# Mutating an antibody Fv against a Roseibium protein

The target was a bacterial spore germination immunoglobulin-like domain-containing protein from Roseibium.

Target sequence: MTAGFIRRRVAAGSVLAMCAVFPHWAAADPAAPTVPAPAPALVESFSQLDAAWASAPLAFTAADFAQAPARGFGKYQPRGSAVFAPGETMTVYVQPVGYGFTSSDAGLSYDIQASYRLIMPSGQVLAAEDKFASIQGTSRSEDRQAFTSMTFTFEGLPEGAYSLETTFTDAASGKQGIITLPFEIKAAK

Starting heavy chain (HC) and light chain (LC), each numbered sequentially: VH: QVQLVQSGAEVKKPGSSVKVSCKSSGGSIDNVIISWVRQAPGQGLDWMGGIRPLNGNTAYAQKFQGRVTISADIFSNTAYMELNSLTSEDTAVYFCARAEANRIGFGLDVWGQGTTVTVSS VL: QSALTQPPAVSGTPGQRVTISCSGSDSNTGFLGVNWYQQFPGTAPKLLIYSFNKRPSVVPDRFSGSKSGTSASLAISGLQSEDEAEYYCAASGVSALARVFGGGTQLTVL

The two are predicted to dock like this:
Amino acid sequence: MTAGFIRRRVAAGSVLAMCAVFPHWAAADPAAPTVPAPAPALVESFSQLDAAWASAPLAFTAADFAQAPARGFGKYQPRGSAVFAPGETMTVYVQPVGYGFTSSDAGLSYDIQASYRLIMPSGQVLAAEDKFASIQGTSRSEDRQAFTSMTFTFEGLPEGAYSLETTFTDAASGKQGIITLPFEIKAAK
Amino acid sequence: QVQLVQSGAEVKKPGSSVKVSCKSSGGSIDNVIISWVRQAPGQGLDWMGGIRPLNGNTAYAQKFQGRVTISADIFSNTAYMELNSLTSEDTAVYFCARAEANRIGFGLDVWGQGTTVTVSS
Amino acid sequence: QSALTQPPAVSGTPGQRVTISCSGSDSNTGFLGVNWYQQFPGTAPKLLIYSFNKRPSVVPDRFSGSKSGTSASLAISGLQSEDEAEYYCAASGVSALARVFGGGTQLTVL
Repeated sequence: MTAGFIRRRVAAGSVLAMCAVFPHWAAADPAAPTVPAPAPALVESFSQLDAAWASAPLAFTAADFAQAPARGFGKYQPRGSAVFAPGETMTVYVQPVGYGFTSSDAGLSYDIQASYRLIMPSGQVLAAEDKFASIQGTSRSEDRQAFTSMTFTFEGLPEGAYSLETTFTDAASGKQGIITLPFEIKAAK
Repeated sequence: QVQLVQSGAEVKKPGSSVKVSCKSSGGSIDNVIISWVRQAPGQGLDWMGGIRPLNGNTAYAQKFQGRVTISADIFSNTAYMELNSLTSEDTAVYFCARAEANRIGFGLDVWGQGTTVTVSS
Repeated sequence: QSALTQPPAVSGTPGQRVTISCSGSDSNTGFLGVNWYQQFPGTAPKLLIYSFNKRPSVVPDRFSGSKSGTSASLAISGLQSEDEAEYYCAASGVSALARVFGGGTQLTVL
């Protein structure tokens, strides 16, 4: 609490109209907080990261099929296989980097829109939706741990090879990143 | 149980507009796709358009492009269809229906009761 | 875009098995499933079959669906007088928001 404590309340305004001064009475002005400053080398590394992040394309440090939706940033189990049963729900985990921020009274926000296409090896598009999902957040700081889990169930999809193409568009910067995940539908035995 | 409850019947003059509402109860519209389907007297089912309410993304049948506007309000859990420049050919029952958003190709498993729109002079 | 083609009418007698066909291209019927709806006069359609051959638990097991090539079929075994209705096949478009309906088939129970 930067309004805290020690400081009890005293009395900020309730000191009497009389100009009485007590050596140890009535709350004095609260002492300023003491906060260790970060090391200069650490500050410089963050500044270099800020510049690199802003100039980088939209890219991904993780893009994989997962066993289930993530429980948090990086908290997922890779599926280890891109072979699915007919009608099985597919989970994709992604971690984007290089997205921009917009400022408001609420803080610093990011907004990344996702589109998908289900594609055959021939290039035929079987299903698609623009802006079907988003990766959004607002924080007092630039939150560089954006992630999402996207789930897909392709009803009636026959056995065969396919690609799941997801296109991410960063609203703040206009940057795009495309993930292509090949997969196979195969009946369970 | 999930229900879709539509606004009441309307009688309209040619050249006017109609806005039909579709309110969900027992389930949120933020995890579904809402379709609007009409049926003229003695005719089949005619898909007009659909929306993903969570993000407002829409698709429209070509024959209605430019005359129909589909929208949704997550707060009120309600979808809307507005059809402009009405003619007598727009006399029909208008249905809303839903499917689970992430089950691509899944059927419309809940339907509204229908809203009769009569366009006459 | 591409229409789904159904016969406009079929008929049968009580106890019979009848089928209703639904024909289209692979983009409409071959990949993401065909759904079937039952509609009685003056009521909303009801989902009868999804993903070609799956049945909601409330639907009697005498209703079944199948796929052959670019065609889907609805079969009704042990036909009953209350099965007299309009039947529609449907599929998703390439846009996941889009739906394509067949023209409907009137089933008459003689």

Every structure here, and every verdict on binding, came from computation rather than experiment.

## HC I to V at position 104; LC L to I at 32 and F to L at 52

Our first candidate scored level with the parent, which stayed. In CDR-H3, the shorter HC V104 lost target F152 but kept F154 and its backbone hydrogen bonds to T153 and E155. LC I32 traded target L157 for L126, and LC L52 let go of G156. Modest hydrophobic trimming seemed tolerable here.

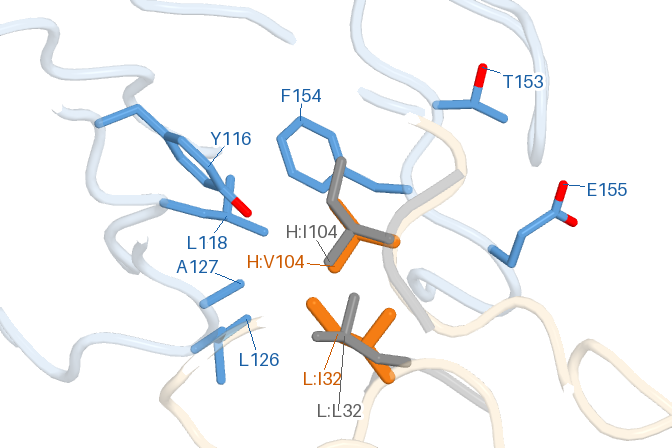
HC I to V at 104 and LC L to I at 32 near target L126 and F154, with old side chains gray, new ones orange and the target blue. In every panel, a dashed line is a polar contact in that particular model; only those that persist from model to model count as bonds in the text.

## HC E to D at position 100 and F to L at 106; LC L to F at 97

The calculation strongly disfavored this trio. HC position 100 had no steady contact either way, HC L106 still lay against target E155, and LC F97 still met E129. The losses came elsewhere, notably the hydrogen bonds from HC N102 to target T151 and T153, so perhaps CDR-H3 had been disturbed.

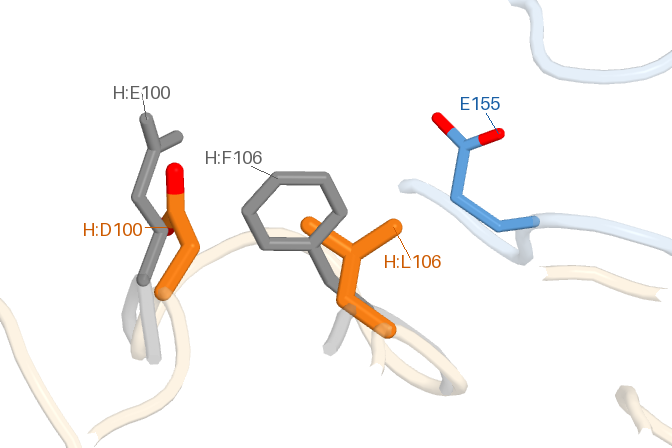
HC F to L at 106 and E to D at 100, with target E155.

## HC I to L at position 104; LC L to V at 32 and V to I at 94

These conservative mutations scored far below the parent. HC L104 exchanged target F152 for A127, while LC I94 lost A127, and LC V32 only grazed the L157 it had rested against. Both backbone pairings, at HC 104 and LC 94, survived, which suggested that side-chain shape mattered too.

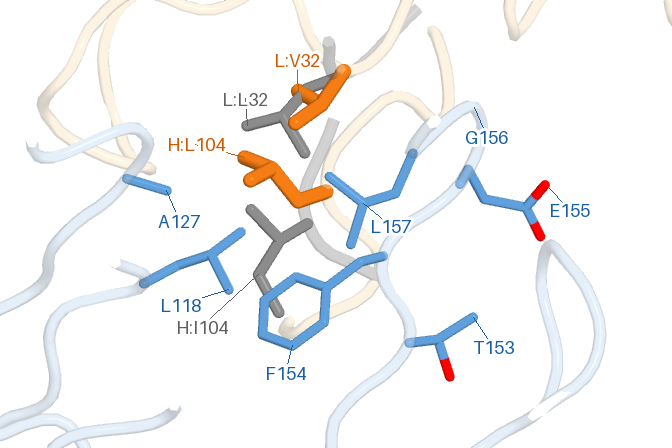
HC I to L at 104 and LC L to V at 32, near target A127, F154 and L157.

## HC F to R at position 106 and L to P at 108; LC S to Q at 92

The modelled interaction got stronger, and this candidate became the parent. In CDR-H3, HC F106 had offered target E155 only a nonpolar ring; arginine added a salt bridge alongside that of HC R103. Charge pairing was a plausible explanation, though untested alone. HC P108 made no steady contact, and LC Q92 just brushed target A127.

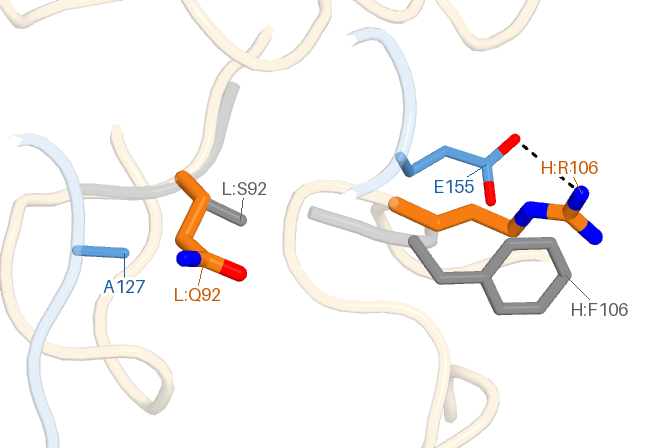
HC F to R at 106 and LC S to Q at 92, with target A127 and E155.

## HC P to L at position 53; LC F to N at 52

This pair scored above the parent and was carried forward. Neither mutation's own contacts explained why: HC position 53 in CDR-H2 stayed off the target, and LC N52 in CDR-L2 touched target G156 less than phenylalanine had. The effect may have been indirect, since HC R52 regained target F132 and HC N102 regained its hydrogen bond to T151.

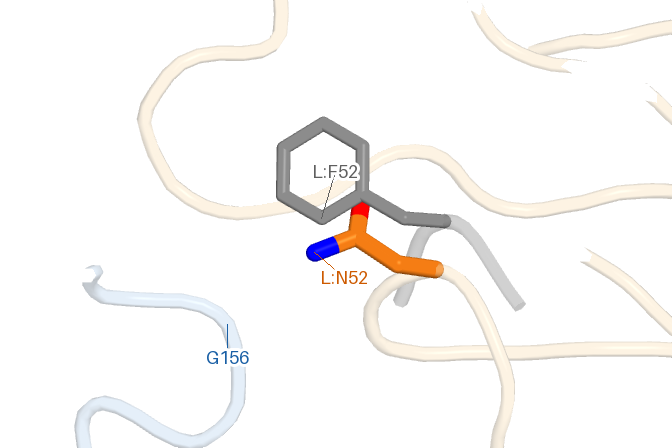
LC F to N at 52, beside target G156.

## HC N to H at position 57; LC N to Q at 28 and N to K at 52

Together these were expected to reduce affinity. HC H57 moved its hydrogen bond from the backbone of target D130 to that of K131. In CDR-L1, the longer LC Q28 gave up a hydrogen bond to target Q124 and leaned on L126, while LC K52 found no steady partner. HC R106 also lost its salt bridge, so weaker polar pairing may have been the cost.

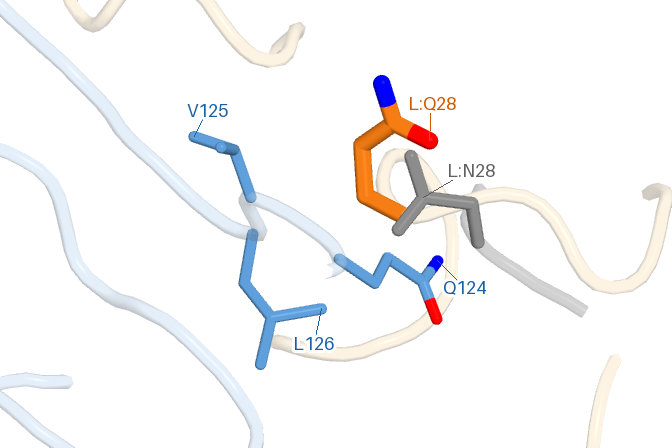
LC N to Q at 28, near target Q124, V125 and L126.

## HC R to F at position 52, N to L at 102 and R to K at 106

Here the modelled interaction got much weaker. HC F52 still touched target E129 and F132 but could supply neither arginine's salt bridge nor its hydrogen bond. HC L102 swapped the hydrogen bond to target T151 for contact with F132, and HC K106 no longer bridged to E155. LC K54 picked up a bridge to that glutamate, apparently too little compensation.

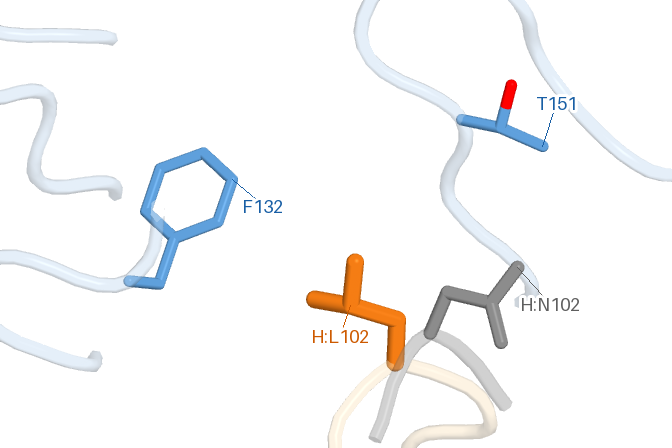
HC N to L at 102, with target F132 and T151.

## HC N to Y at position 57 and R to H at 103; LC A to V at 96

This candidate fell below the parent in the calculation. HC Y57 lost the hydrogen bond to target D130's backbone. HC H103, shorter than arginine and usually neutral, rested on target T153 without bridging to E155. LC V96 preserved its contacts with target A128 and E129, making the HC mutations the likelier causes.

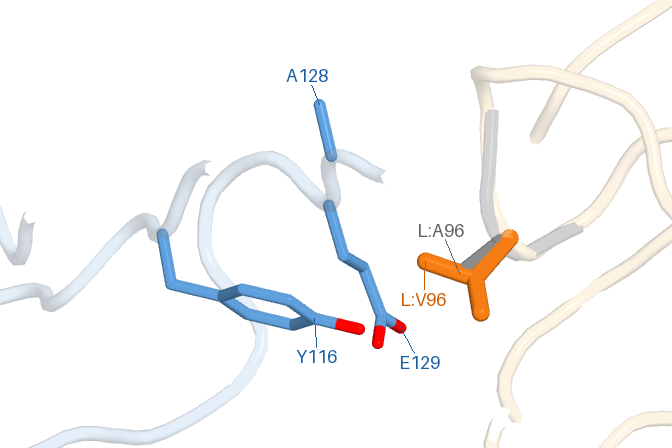
LC A to V at 96, near target A128 and E129.

## HC N to V at position 55 and I to S at 104; LC F to P at 31

A large drop in affinity was predicted. The ring of LC F31 had nestled among target M120, L126, L157, P158 and Y162; proline reached only L126. HC S104 gained a hydrogen bond to target Y116 but lost F152, and HC V55 could not hydrogen-bond to K131's backbone as asparagine had. Uncovering so much hydrophobic surface probably contributed.

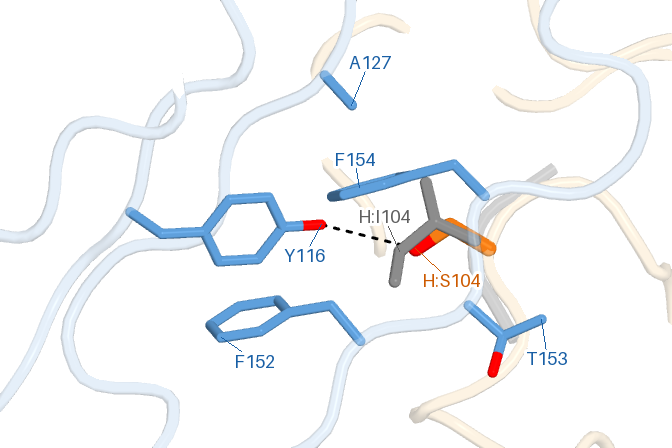
HC I to S at 104, near target Y116, F152 and F154.

## HC N to Q at position 55 and N to L at 57; LC S to K at 51

This combination was heavily disfavored, and the Fv could not be placed reliably. In the parent, both CDR-H2 asparagines had hydrogen-bonded to the target backbone at D130 and K131, and LC S51 to E155. Longer or nonpolar replacements may have spoiled those bonds, but we had no trustworthy new contacts to check.

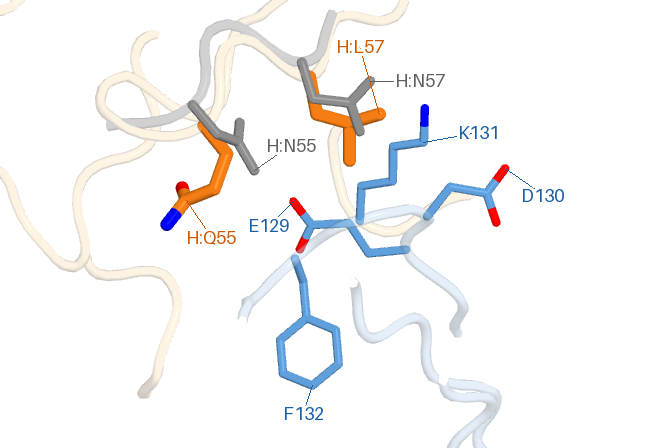
HC N to Q at 55 and N to L at 57, overlaid on the parent's pose beside target D130 and K131.

## HC N to D at position 102; LC K to R at 54 and L to F at 97

The calculation favored this candidate, making it the new parent. HC D102, shaped like asparagine, kept the hydrogen bonds to target T151 and T153. LC R54 and F97 turned glancing touches into closer contact with target E155 and E129, respectively, so a fuller fit may have helped. Notice that LC F97 had also appeared in the low-scoring second candidate: a group's verdict need not apply to each member.

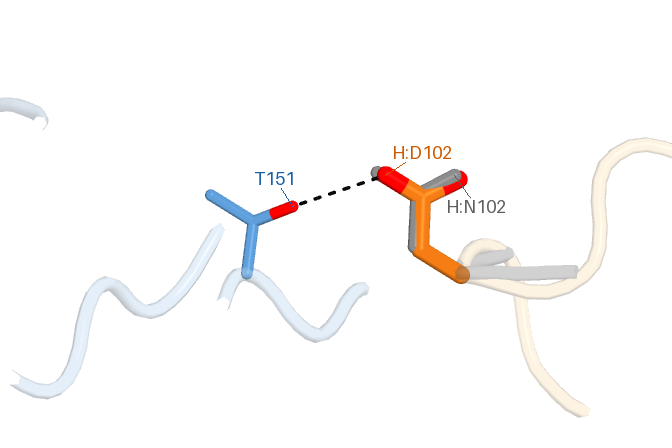
HC N to D at 102, with target T151.

## HC R to N at position 103; LC N to L at 28 and S to Y at 95

The result scored well below the parent, with no dependable binding arrangement. The mutations removed the charge HC R103 had paired with target E155 and the amide LC N28 had offered Q124. They also added bulk at LC 95, where serine had skimmed target A128. Any of these could have been responsible.

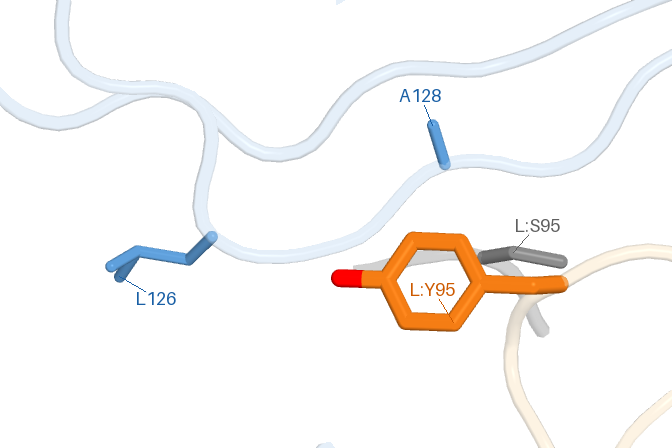
LC S to Y at 95, with target L126 and A128.

## HC D to N at position 102, R to Y at 103 and G to S at 105

Predicted binding weakened sharply as CDR-H3 shifted along the target. HC N102 paired with the backbone of target E155 instead of T153 and lost T151. HC Y103 touched target E155 and G156 without a salt bridge, and HC S105 newly met G156. Asparagine had served at HC 102 in earlier parents, so suspicion fell on the other two mutations.

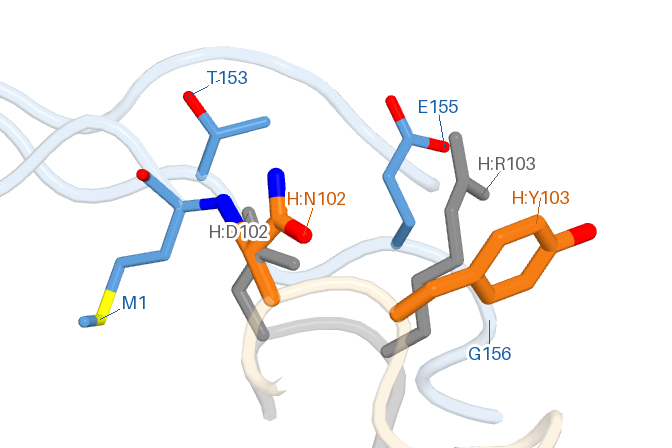
HC D to N at 102 and R to Y at 103 near target T153, E155 and G156, with the parent overlaid on the new pose.

## LC G to S at position 33 and S to L at 51

These mutations were expected to reduce affinity greatly. LC S33, like glycine, hardly reached target G156. LC L51 stayed against target E155 but lacked serine's hydrogen-bonding hydroxyl. HC N55 and D102 also lost their bonds to target K131 and T151, hinting at a wider disturbance.

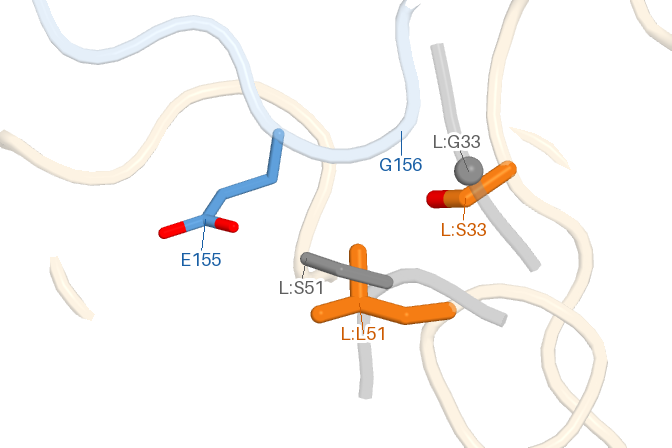
LC S to L at 51 and G to S at 33, beside target E155 and G156.

## The final design and the target's preferences

The best design was the eleventh candidate, which scored far above the start with a confidently predicted interface. It carried HC L53, D102, R106 and P108, with LC N52, R54, Q92 and F97.

Final sequences: VH: QVQLVQSGAEVKKPGSSVKVSCKSSGGSIDNVIISWVRQAPGQGLDWMGGIRLLNGNTAYAQKFQGRVTISADIFSNTAYMELNSLTSEDTAVYFCARAEADRIGRGPDVWGQGTTVTVSS VL: QSALTQPPAVSGTPGQRVTISCSGSDSNTGFLGVNWYQQFPGTAPKLLIYSNNRRPSVVPDRFSGSKSGTSASLAISGLQSEDEAEYYCAAQGVSAFARVFGGGTQLTVL

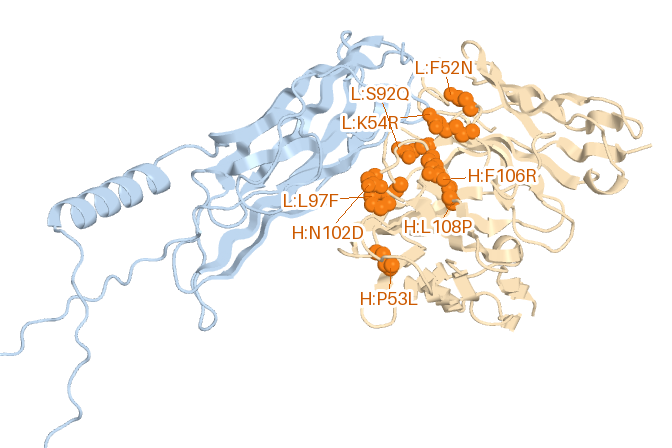
The final complex, with the target pale blue, the Fv pale orange and mutated side chains as orange spheres.

So what did this target want? With the caution that mutations always came in groups, the predictions favored arginines at HC 103 and 106 and a small hydroxyl at LC 51 around target E155, with LC R54 alongside. They also favored HC R52 opposite target E129.

Backbone pairing joined CDR-H3 to target T153, and LC 94 and 96 to A128. Short polar side chains were preferred nearby: aspartate or asparagine at HC 102 for target T151, asparagines at HC 55 and 57 for the backbone around K131, and LC N28 for Q124. For hydrophobic contact, the predictions favored an aromatic ring at LC 31 against the patch around target L126 and P158, and isoleucine or perhaps valine at HC 104 against F154.

The calculation disfavored candidates that removed those arginines, put bulkier or nonpolar residues in place of the short hydrogen-bonding ones, or gave up the ring at LC 31.